# Reading a Nanobody Interface, One Substitution at a Time

What does a binder do with a lone acidic residue in a loop near the end of its target's chain? Here that residue is a glutamate, and the starting nanobody surrounds it with a tyrosine, a lysine and an arginine. The target is a PPC domain-containing protein from Thermotogae. Every structure and binding effect below is computed, not measured, and any of them may be mistaken.

Target sequence: MIYREDERILFIRMDDGENFVENLEKVLREAGVTSGVIISGVGMLRDLEIGWFNVEKMVYEKEQISVPHELVSISGNISLLEGNPFPHMHVSHAGPSRALSGGHLFSGIVCNTVELFILKAPLLELKRVASKGFKALE

Starting nanobody, the first parent sequence: DVQLVESGGGVVQPGGSLRLSCVASGYLSDFSIVGWYRQAPGKEREKVAHIYKSGLTAYADSAKGRFTISRDESKNTVYLQMNSLRPEDTAAYYCRALHVERRRLYWGQGTLVTVSS

The two are predicted to dock like this:
């Protein structure tokens, strides 16, 4: 994994076999990105854990996808959760059939590579607070 | 334990200058970002400036052109140089820092700045 930054942008390239979410959280702490927006992310992920929030049960329903999928798009934001940088991310992804799926990203392993661009927005002072069944942005 | 200790507050006349210091009890390099915040009586706390471990800085609009944040690794200190002070700069000033290894945001106890004629 490598990362570079200027005043506004954090670029991250992750390598094959790296834990995507754990490495992202590590870089956010090391770079001090406490508020921000994921501008783009492309690459491949395997061993995906994707969620859908069931509003009747007020819980996430999760799916495991072990085969490699193309990371077609990623949307998300960075905020503070209990004093730590926290990435909230939704992804779209496609497997060998090229059928598109997606949801809330909980975990994944980098396959081949992932390349991320993040806009730093430190003056917004965004934080997460507990809400029924999920954590809301304030 | 990790502590941040502010100093350098005081009473000054409008147009005056003060330099605030935030001393970290461990190594300053353990923190990826250090910021100065202020809270005037009856108002919400607001960010004034911050400095990354890399040395990159940013300022709130109210501070641009008058305040300078800097860091000195050898003294484990982050400074806020405040010039051309105005009565509306009167506030308690706090240091906040994100500790990388401890995965926690730390606050100092604050130092009072009063700008009055």
């Amino acid at each position: 994994m490598i990362y570079r930054e200027d005043e506004r942008i954090l670029f991250i390239r992750m390598d094959d076999g790296e834990n995507f979410v754990e490495n992202l959280e590590k870089v956010l702490r090391e770079a001090g990105v406490t508020s921000g927006v994921i501008i783009s992310g492309v690459g491949m992920l395997r061993d995906l854990e994707i969620g859908w929030f069931n509003v009747e049960k007020m819980v996430y329903e999760k799916e495991q996808i072990s085969v490699p999928h193309e990371l077609v798009s990623i949307s998300g934001n960075i905020s503070l959760l209990e004093g730590n940088p926290f990435p909230h991310m939704h992804v779209s992804h496609a497997g060998p059939s090229r059928a598109l799926s997606g949801g809330h990203l909980f975990s994944g392993i980098v396959c081949n590579t992932v390349e991320l661009f993040i806009l730093k927005a430190p003056l917004l002072e965004l934080k997460r607070v507990a809400s029924k069944g999920f954590k809301a942005l304030e | 334990d990790v502590q941040l200790v502010e100093s350098g507050g005081g009473v000054v006349q409008p147009g005056g200058s003060l330099r605030l210091s935030c001393v970290a009890s461990g190594y300053l390099s353990d923190f990826s970002i250090v910021g100065w915040y202020r809270q005037a009586p009856g108002k919400e706390r607001e960010k004034v400036a911050h400095i990354y471990k890399s040395g990159l800085t940013a300022y709130a609009d109210s501070a641009k052109g008058r305040f300078t944040i800097s860091r000195d690794e050898s003294k484990n200190t982050v400074y806020l140089q405040m010039n051309s002070l105005r009565p509306e700069d009167t506030a308690a000033y706090y240091c906040r820092a994100l500790h990388v290894e401890r995965r926690r945001l730390y606050w100092g106890q604050g130092t009072l700045v009063t700008v009055s004629s």

Residues are counted straight along each chain, not by an antibody numbering scheme. The glutamate is the target's Glu125. The binder's Tyr37 hydrogen-bonds to it, and the binder's Lys47 and Arg96 form salt bridges with it. Around this anchor, the three CDR loops reach the rest of the site. Which of their side chains matter, and why?

## 1. Leu98→Phe

Problem: Residue 98 of the binder lies in CDR3. Is the Leu98→Phe mutant a weaker or stronger partner for the target?

Solution: Weaker, by the prediction, so the parent sequence stands. In the parent, Leu98 packs against the target's Pro85, on a strand. Phe98 instead meets Pro122 and Leu123, in a loop, and the whole modelled pose changes. The larger aromatic ring may not suit the spot beside Pro85, but with the pose altered, that is only an inference.

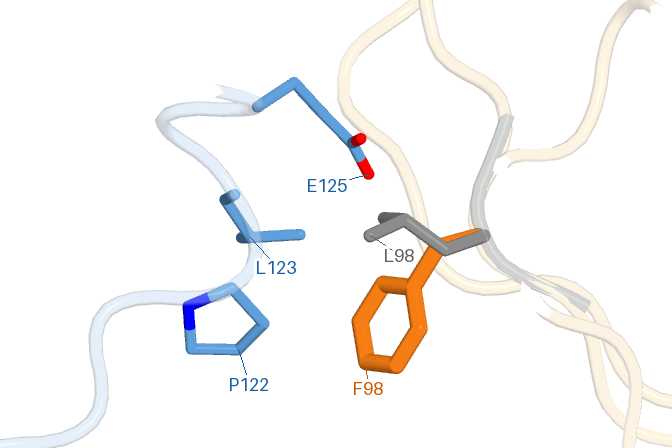
Leu98→Phe, with the old binder laid onto the new pose: old side chain gray, new one orange, and the target's Pro122, Leu123 and Glu125 blue. Each close-up shows one of several predicted models, with close polar atoms joined by dashes; a bond that most other predictions lack is treated as absent in the text.

## 2. Leu98→Ile

Problem: Keep the size and change only the branching. Is this binder improved by Leu98→Ile?

Solution: It appears not; predicted binding stays about the same, and the parent sequence is kept. Yet the pose changes again. Leu98 rests on the target's Pro85, while Ile98 packs against Glu125. The two side chains are equally greasy and equal in size, which may be why the exchange costs little, though the contacts themselves are not the same.

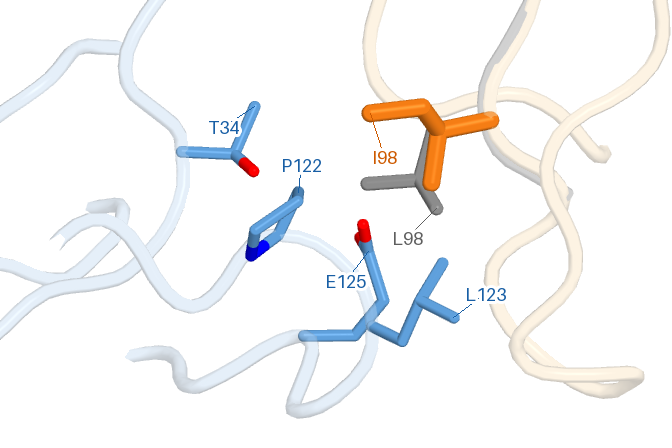
Leu98→Ile, with the old binder laid onto the new pose and the target's Thr34, Pro122, Leu123 and Glu125 shown.

## 3. Ser32→Gly

Problem: Residue 32 is in CDR1. Would the Ser32→Gly mutant hurt the binder's grip on the target?

Solution: No, it is predicted to improve it, and Gly32 enters the parent sequence. This looks odd at first. The side chain of Ser32 hydrogen-bonds to the backbone of the target's Arg29 and packs on Glu30, both on a helix. Gly32 gives that up and only grazes the helix end. Elsewhere, however, the binder's Ala58 now packs on the target's Pro122, and the backbone of Val100 hydrogen-bonds to Arg29. Perhaps the smaller residue lets the binder settle better, with these new contacts repaying the loss.

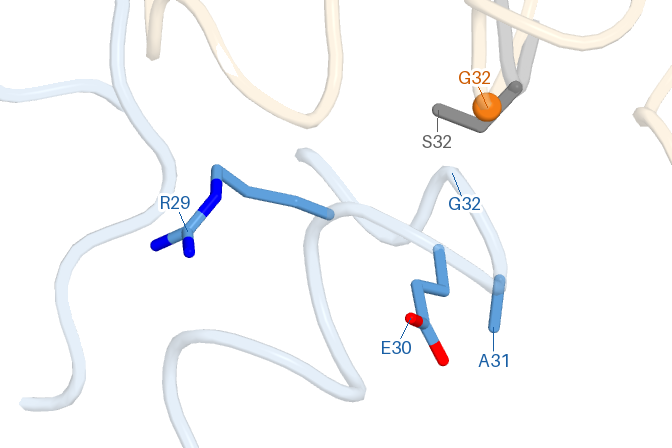
Ser32→Gly beside the target's Arg29, Glu30, Ala31 and Gly32.

## 4. Ile33→Gln

Problem: Next door in CDR1, a greasy side chain gives way to a polar one. Is complex formation with the target favoured or disfavoured by Ile33→Gln?

Solution: Favoured, according to the model, and Gln33 joins Gly32 in the parent sequence. Ile33 packs on the target's Gly32, a loop residue. Gln33 keeps that packing, and its side chain adds a hydrogen bond to the Gly32 backbone. Isoleucine's hydrocarbon side chain cannot make such a bond, so the added bond is the likely source of the gain.

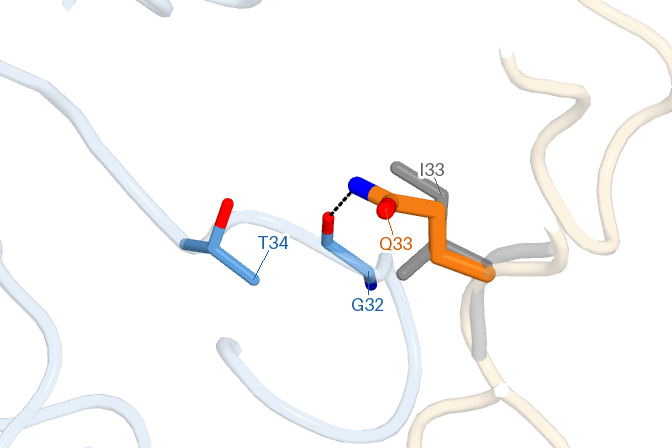
Ile33→Gln beside the target's Gly32 and Thr34.

## 5. Val100→Thr

Problem: Valine and threonine are close in size, but threonine carries a hydroxyl. What does Val100→Thr, in CDR3, do to affinity for the target?

Solution: It is predicted to lower it by a large margin, and the parent sequence keeps Val100. The backbone hydrogen bond from residue 100 to the target's Arg29 survives, as does packing on Glu30; only packing on Arg29 goes. So small a change in contacts does not account for so large a drop. Since size barely differs, the inference is that added polarity is unwelcome here.

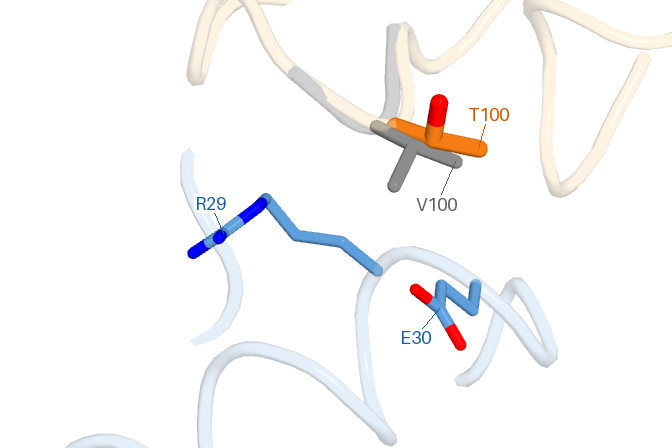
Val100→Thr beside the target's Arg29 and Glu30.

## 6. Leu98→Val

Problem: Back to residue 98, this time with a shorter side chain. Is the Leu98→Val mutant a weaker or stronger partner for the target?

Solution: Far weaker, it is predicted, so Leu98 remains. In the current parent sequence, Leu98 packs on both Arg29 and Pro85 of the target. For Val98 the modelling settles on no trustworthy pose, so there are no new contacts to compare. Valine is just as greasy but smaller, and may be too short to fill the space that leucine does.

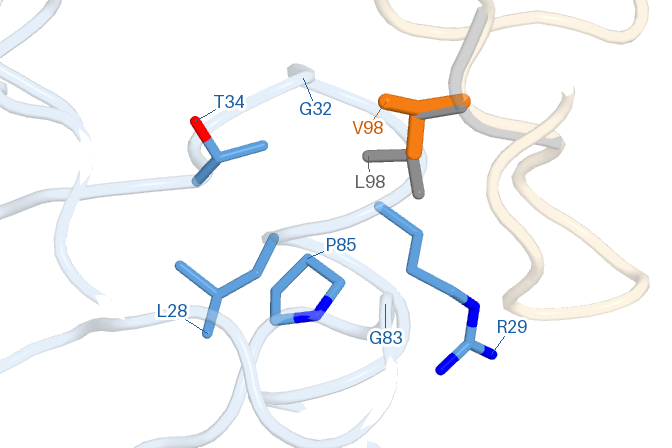
Leu98→Val, with the mutant laid onto the earlier pose and the target's Leu28, Arg29, Gly32, Thr34, Gly83 and Pro85 shown.

## 7. Arg103→Lys

Problem: Arg103, in CDR3, sits close to the target's Arg29, positive beside positive. Is this binder improved by Arg103→Lys?

Solution: It appears not; the computed binding is about the same, and the parent sequence is unchanged. Both side chains pack on Arg29, and both leave like charges close together. Lysine is also long and positively charged, so it plausibly keeps whatever arginine offers along with whatever it costs.

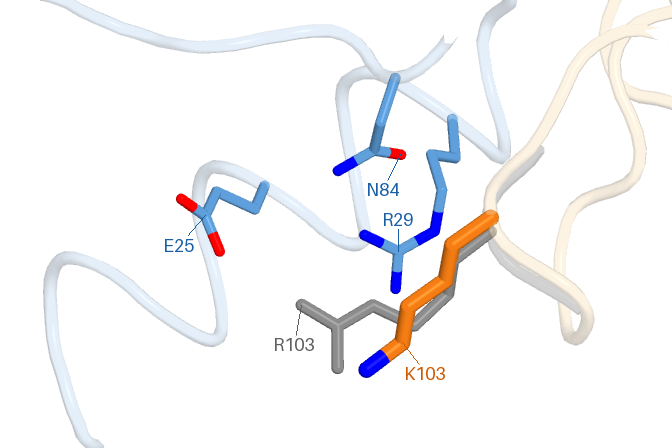
Arg103→Lys beside the target's Glu25, Arg29 and Asn84.

## 8. Leu56→His

Problem: Residue 56, in CDR2, faces an acidic stretch of the target. Would the Leu56→His mutant hurt the binder's grip?

Solution: No, binding is expected to hold about steady, and the parent sequence keeps Leu56. Leucine and histidine alike pack on the target's Asp6 and Glu7, in a loop. Histidine might have been hoped to draw on the nearby negative charge, but no new polar contact appears, which fits the flat result.

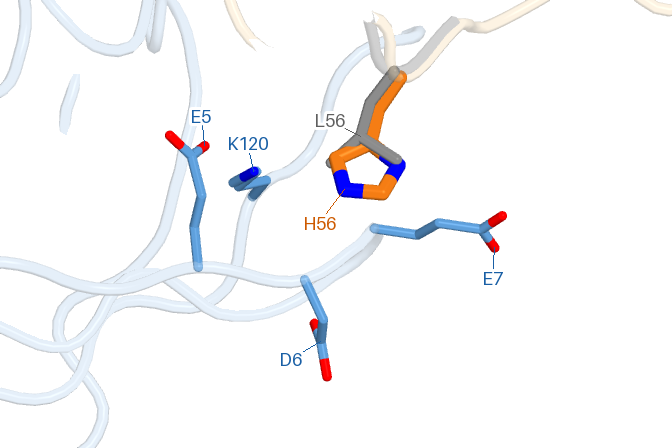
Leu56→His beside the target's Glu5, Asp6, Glu7 and Lys120.

## 9. Gly32→Leu

Problem: Residue 32 of the binder is now a glycine. Is complex formation with the target favoured or disfavoured by Gly32→Leu?

Solution: Strongly disfavoured, in the prediction, so Gly32 stays. The glycine lies lightly against the target's Arg29, Glu30, Ala31 and Gly32. With Leu32, no reliable pose emerges. The likeliest reason is bulk: a sizeable side chain is put where the parent has none.

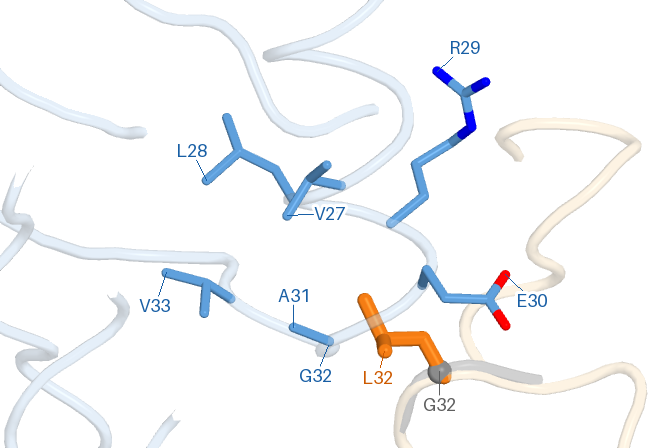
Gly32→Leu, with the mutant laid onto the earlier pose and the target's Val27, Leu28, Arg29, Glu30, Ala31, Gly32 and Val33 shown.

## 10. Val100→Gly

Problem: Suppose the side chain at residue 100 is removed altogether. What does Val100→Gly do to affinity for the target?

Solution: It lowers it greatly, by the prediction, and Val100 is retained. The backbone hydrogen bond to the target's Arg29 persists, but the packing on Arg29 and Glu30 disappears with the side chain. That bond is evidently not enough alone. Taken with the threonine mutant, this suggests that residue 100 needs a side chain, and a nonpolar one.

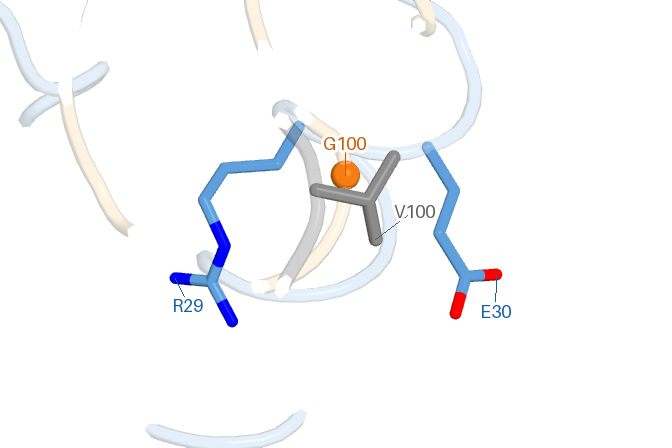
Val100→Gly beside the target's Arg29 and Glu30.

## 11. Gly32→Arg

Problem: What of a long, charged side chain at residue 32? Is the Gly32→Arg mutant a weaker or stronger partner for the target?

Solution: Much weaker, it is predicted, and the parent sequence holds on to Gly32. Once more the light contact with the helix end is replaced by no dependable pose. A positive charge near the target's Arg29 might contribute, but uncharged leucine also fares far worse, so bulk is the simpler inference.

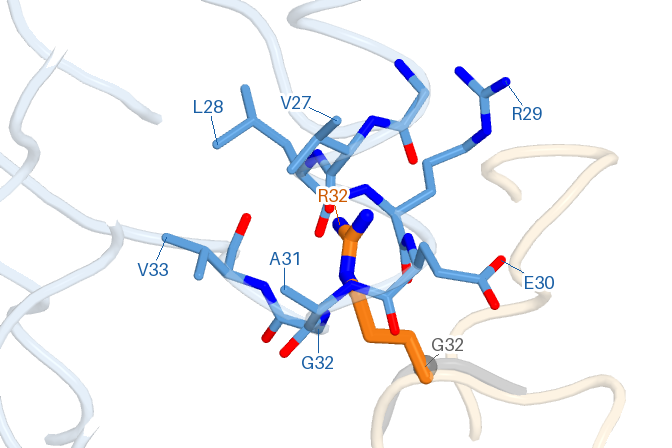
Gly32→Arg, with the mutant laid onto the earlier pose and the target's Lys26, Val27, Leu28, Arg29, Glu30, Ala31, Gly32 and Val33 shown.

## 12. Tyr52→Leu

Problem: Tyr52, in CDR2, offers a ring and a hydroxyl. Is this binder improved by Tyr52→Leu?

Solution: It appears so, in the computed ranking, and Leu52 enters the parent sequence beside Gly32 and Gln33. Tyr52 and Leu52 both pack on the target's Gly32. Elsewhere, the binder's Lys47 gains packing on Glu125, while Gln33 loses its packing on Gly32 but keeps its hydrogen bond. A compact, greasy side chain seems to suffice here, though these contacts do not clearly explain the gain.

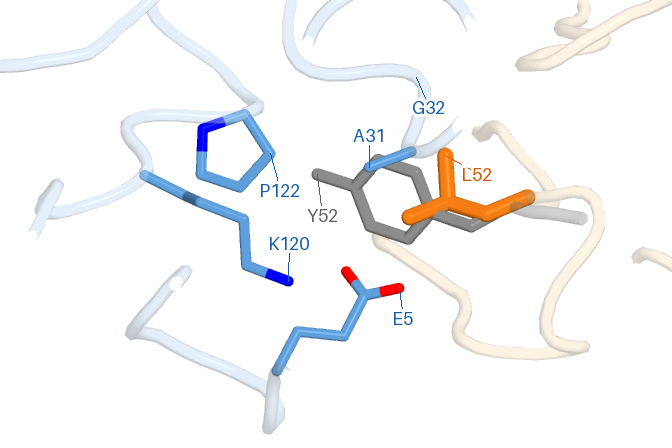
Tyr52→Leu beside the target's Glu5, Ala31, Gly32, Lys120 and Pro122.

## 13. Gln33→Tyr

Problem: Tyrosine is polar too, but larger and aromatic. Would the Gln33→Tyr mutant hurt the binder's grip on the target?

Solution: Yes, it is predicted to weaken binding severely, so Gln33 stays. The side chain of Gln33 hydrogen-bonds to the backbone of the target's Gly32. Tyr33 makes no such bond and merely brushes that glycine. The lost bond probably matters, and the larger ring may add to the harm.

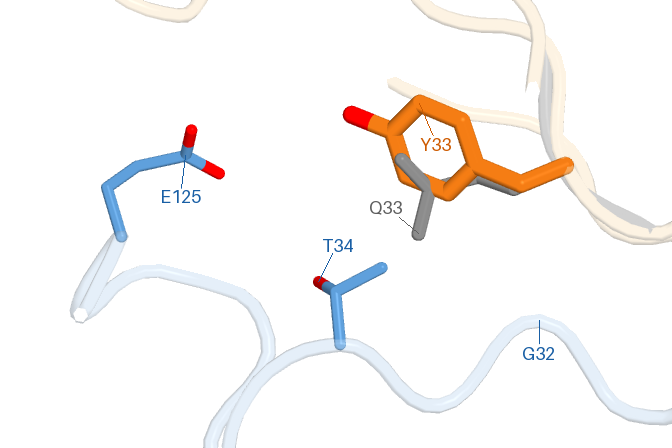
Gln33→Tyr beside the target's Gly32, Thr34 and Glu125.

## 14. Arg103→Asn

Problem: Here the positive charge beside the target's Arg29 is removed. Is complex formation favoured or disfavoured by Arg103→Asn?

Solution: Disfavoured, the model suggests, and Arg103 remains. On paper the mutant gains: Asn103 hydrogen-bonds to Arg29 and packs on Arg29 and Asn84, and the backbones of residues 103 and 104 both hydrogen-bond to Asn84. Against that, Leu105 loses its backbone-to-backbone hydrogen bond with the target's Gly83. The contacts do not settle the matter. Asparagine is much shorter than arginine or lysine, so reach may count for more here than relief from like charge.

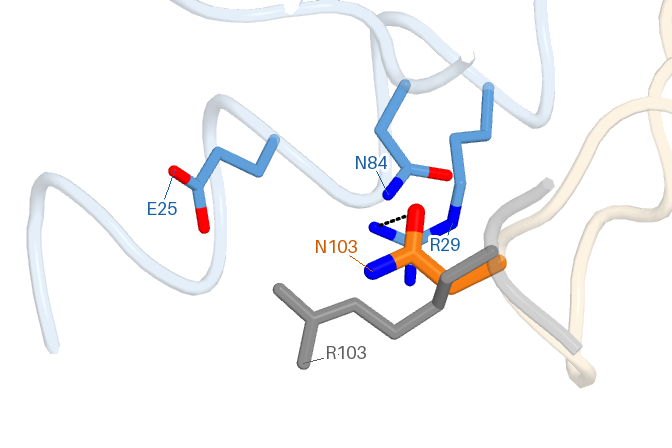
Arg103→Asn beside the target's Glu25, Arg29 and Asn84.

## 15. Tyr59→Met

Problem: Tyr59 lies at the margin of the interface, in CDR2. What does Tyr59→Met do to affinity for the target?

Solution: It leaves it about unchanged, by the prediction, and the parent sequence keeps Tyr59. Tyrosine and methionine each make only slight contact with the target's Leu123. Gln33 regains packing on the target's Gly32, with no visible benefit. A side chain that does so little can plausibly be exchanged at little cost.

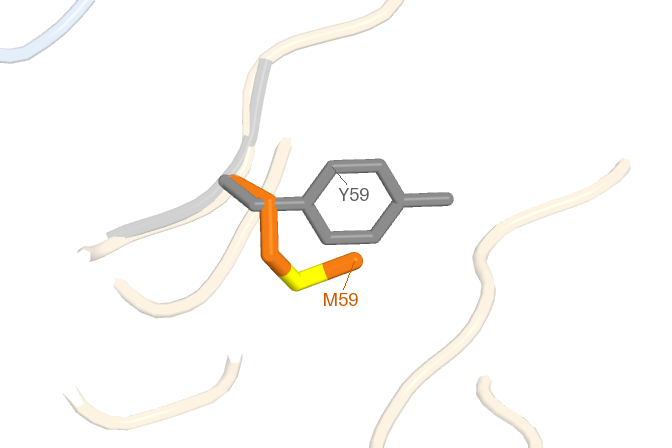
Tyr59→Met, where no target residue is close enough to be drawn.

## 16. Arg103→Lys, with Leu52 in place

Problem: The same substitution was tried before Leu52 arrived. In the present parent sequence, is the Arg103→Lys mutant a weaker or stronger partner for the target?

Solution: Apparently neither; predicted binding is about the same, and Arg103 is kept. As before, both side chains pack on the target's Arg29 with like charges close. The Leu52 background does not alter the answer, which fits two long, positive side chains being interchangeable here.

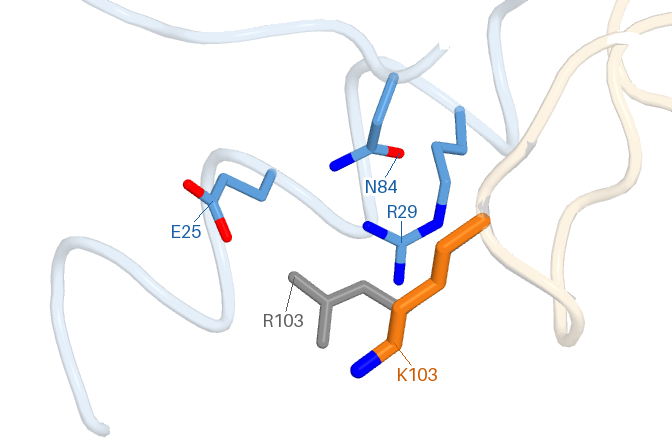
Arg103→Lys in the Leu52 background, beside the target's Glu25, Arg29 and Asn84.

## The final sequence

The best design is the parent sequence that carries Ser32→Gly, Ile33→Gln and Tyr52→Leu. It is predicted to bind far better than the starting nanobody.

Final nanobody: DVQLVESGGGVVQPGGSLRLSCVASGYLSDFGQVGWYRQAPGKEREKVAHILKSGLTAYADSAKGRFTISRDESKNTVYLQMNSLRPEDTAAYYCRALHVERRRLYWGQGTLVTVSS

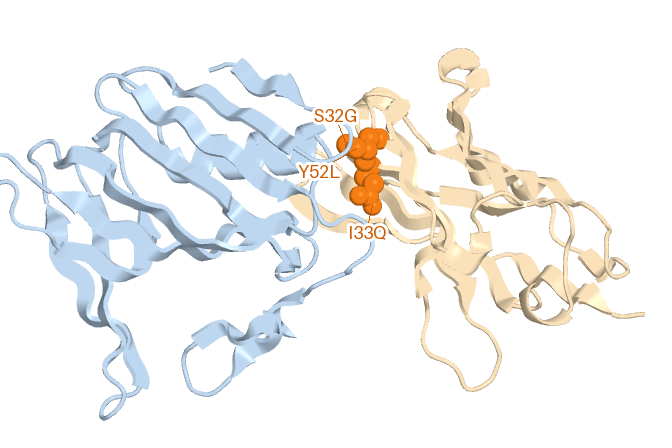
The whole final complex, with the target pale blue, the binder pale orange, and the side chains that differ from the start as orange spheres.

## What this target wants from a binder

What, then, do the predictions favor? Around the target's Glu125, they keep a hydrogen bond from Tyr37 and salt bridges from Lys47 and Arg96. None of these three was varied, so their importance is inferred from the contacts alone.

Facing the end of the target's helix, residue 32 favors glycine: serine is worse, and leucine and arginine far worse. Beside it, residue 33 favors glutamine, whose side chain can hydrogen-bond to the backbone of the target's Gly32; isoleucine and tyrosine both do less well. At residue 52, leucine is preferred to tyrosine, for reasons the contacts leave open.

In CDR3, residue 100 wants a nonpolar side chain such as valine; neither threonine nor bare glycine will do. Residue 98 favors leucine. Isoleucine matched it in the starting sequence, but phenylalanine was worse there, and valine far worse in a later parent. Residue 103 accepts arginine or lysine but not the shorter asparagine, despite the like charge nearby.

Residues 56 and 59 tolerate the one change tried at each, so they look like poor places to seek large gains. The things to avoid are bulk at residue 32, polarity at residue 100, and the loss of the side-chain hydrogen bond at residue 33.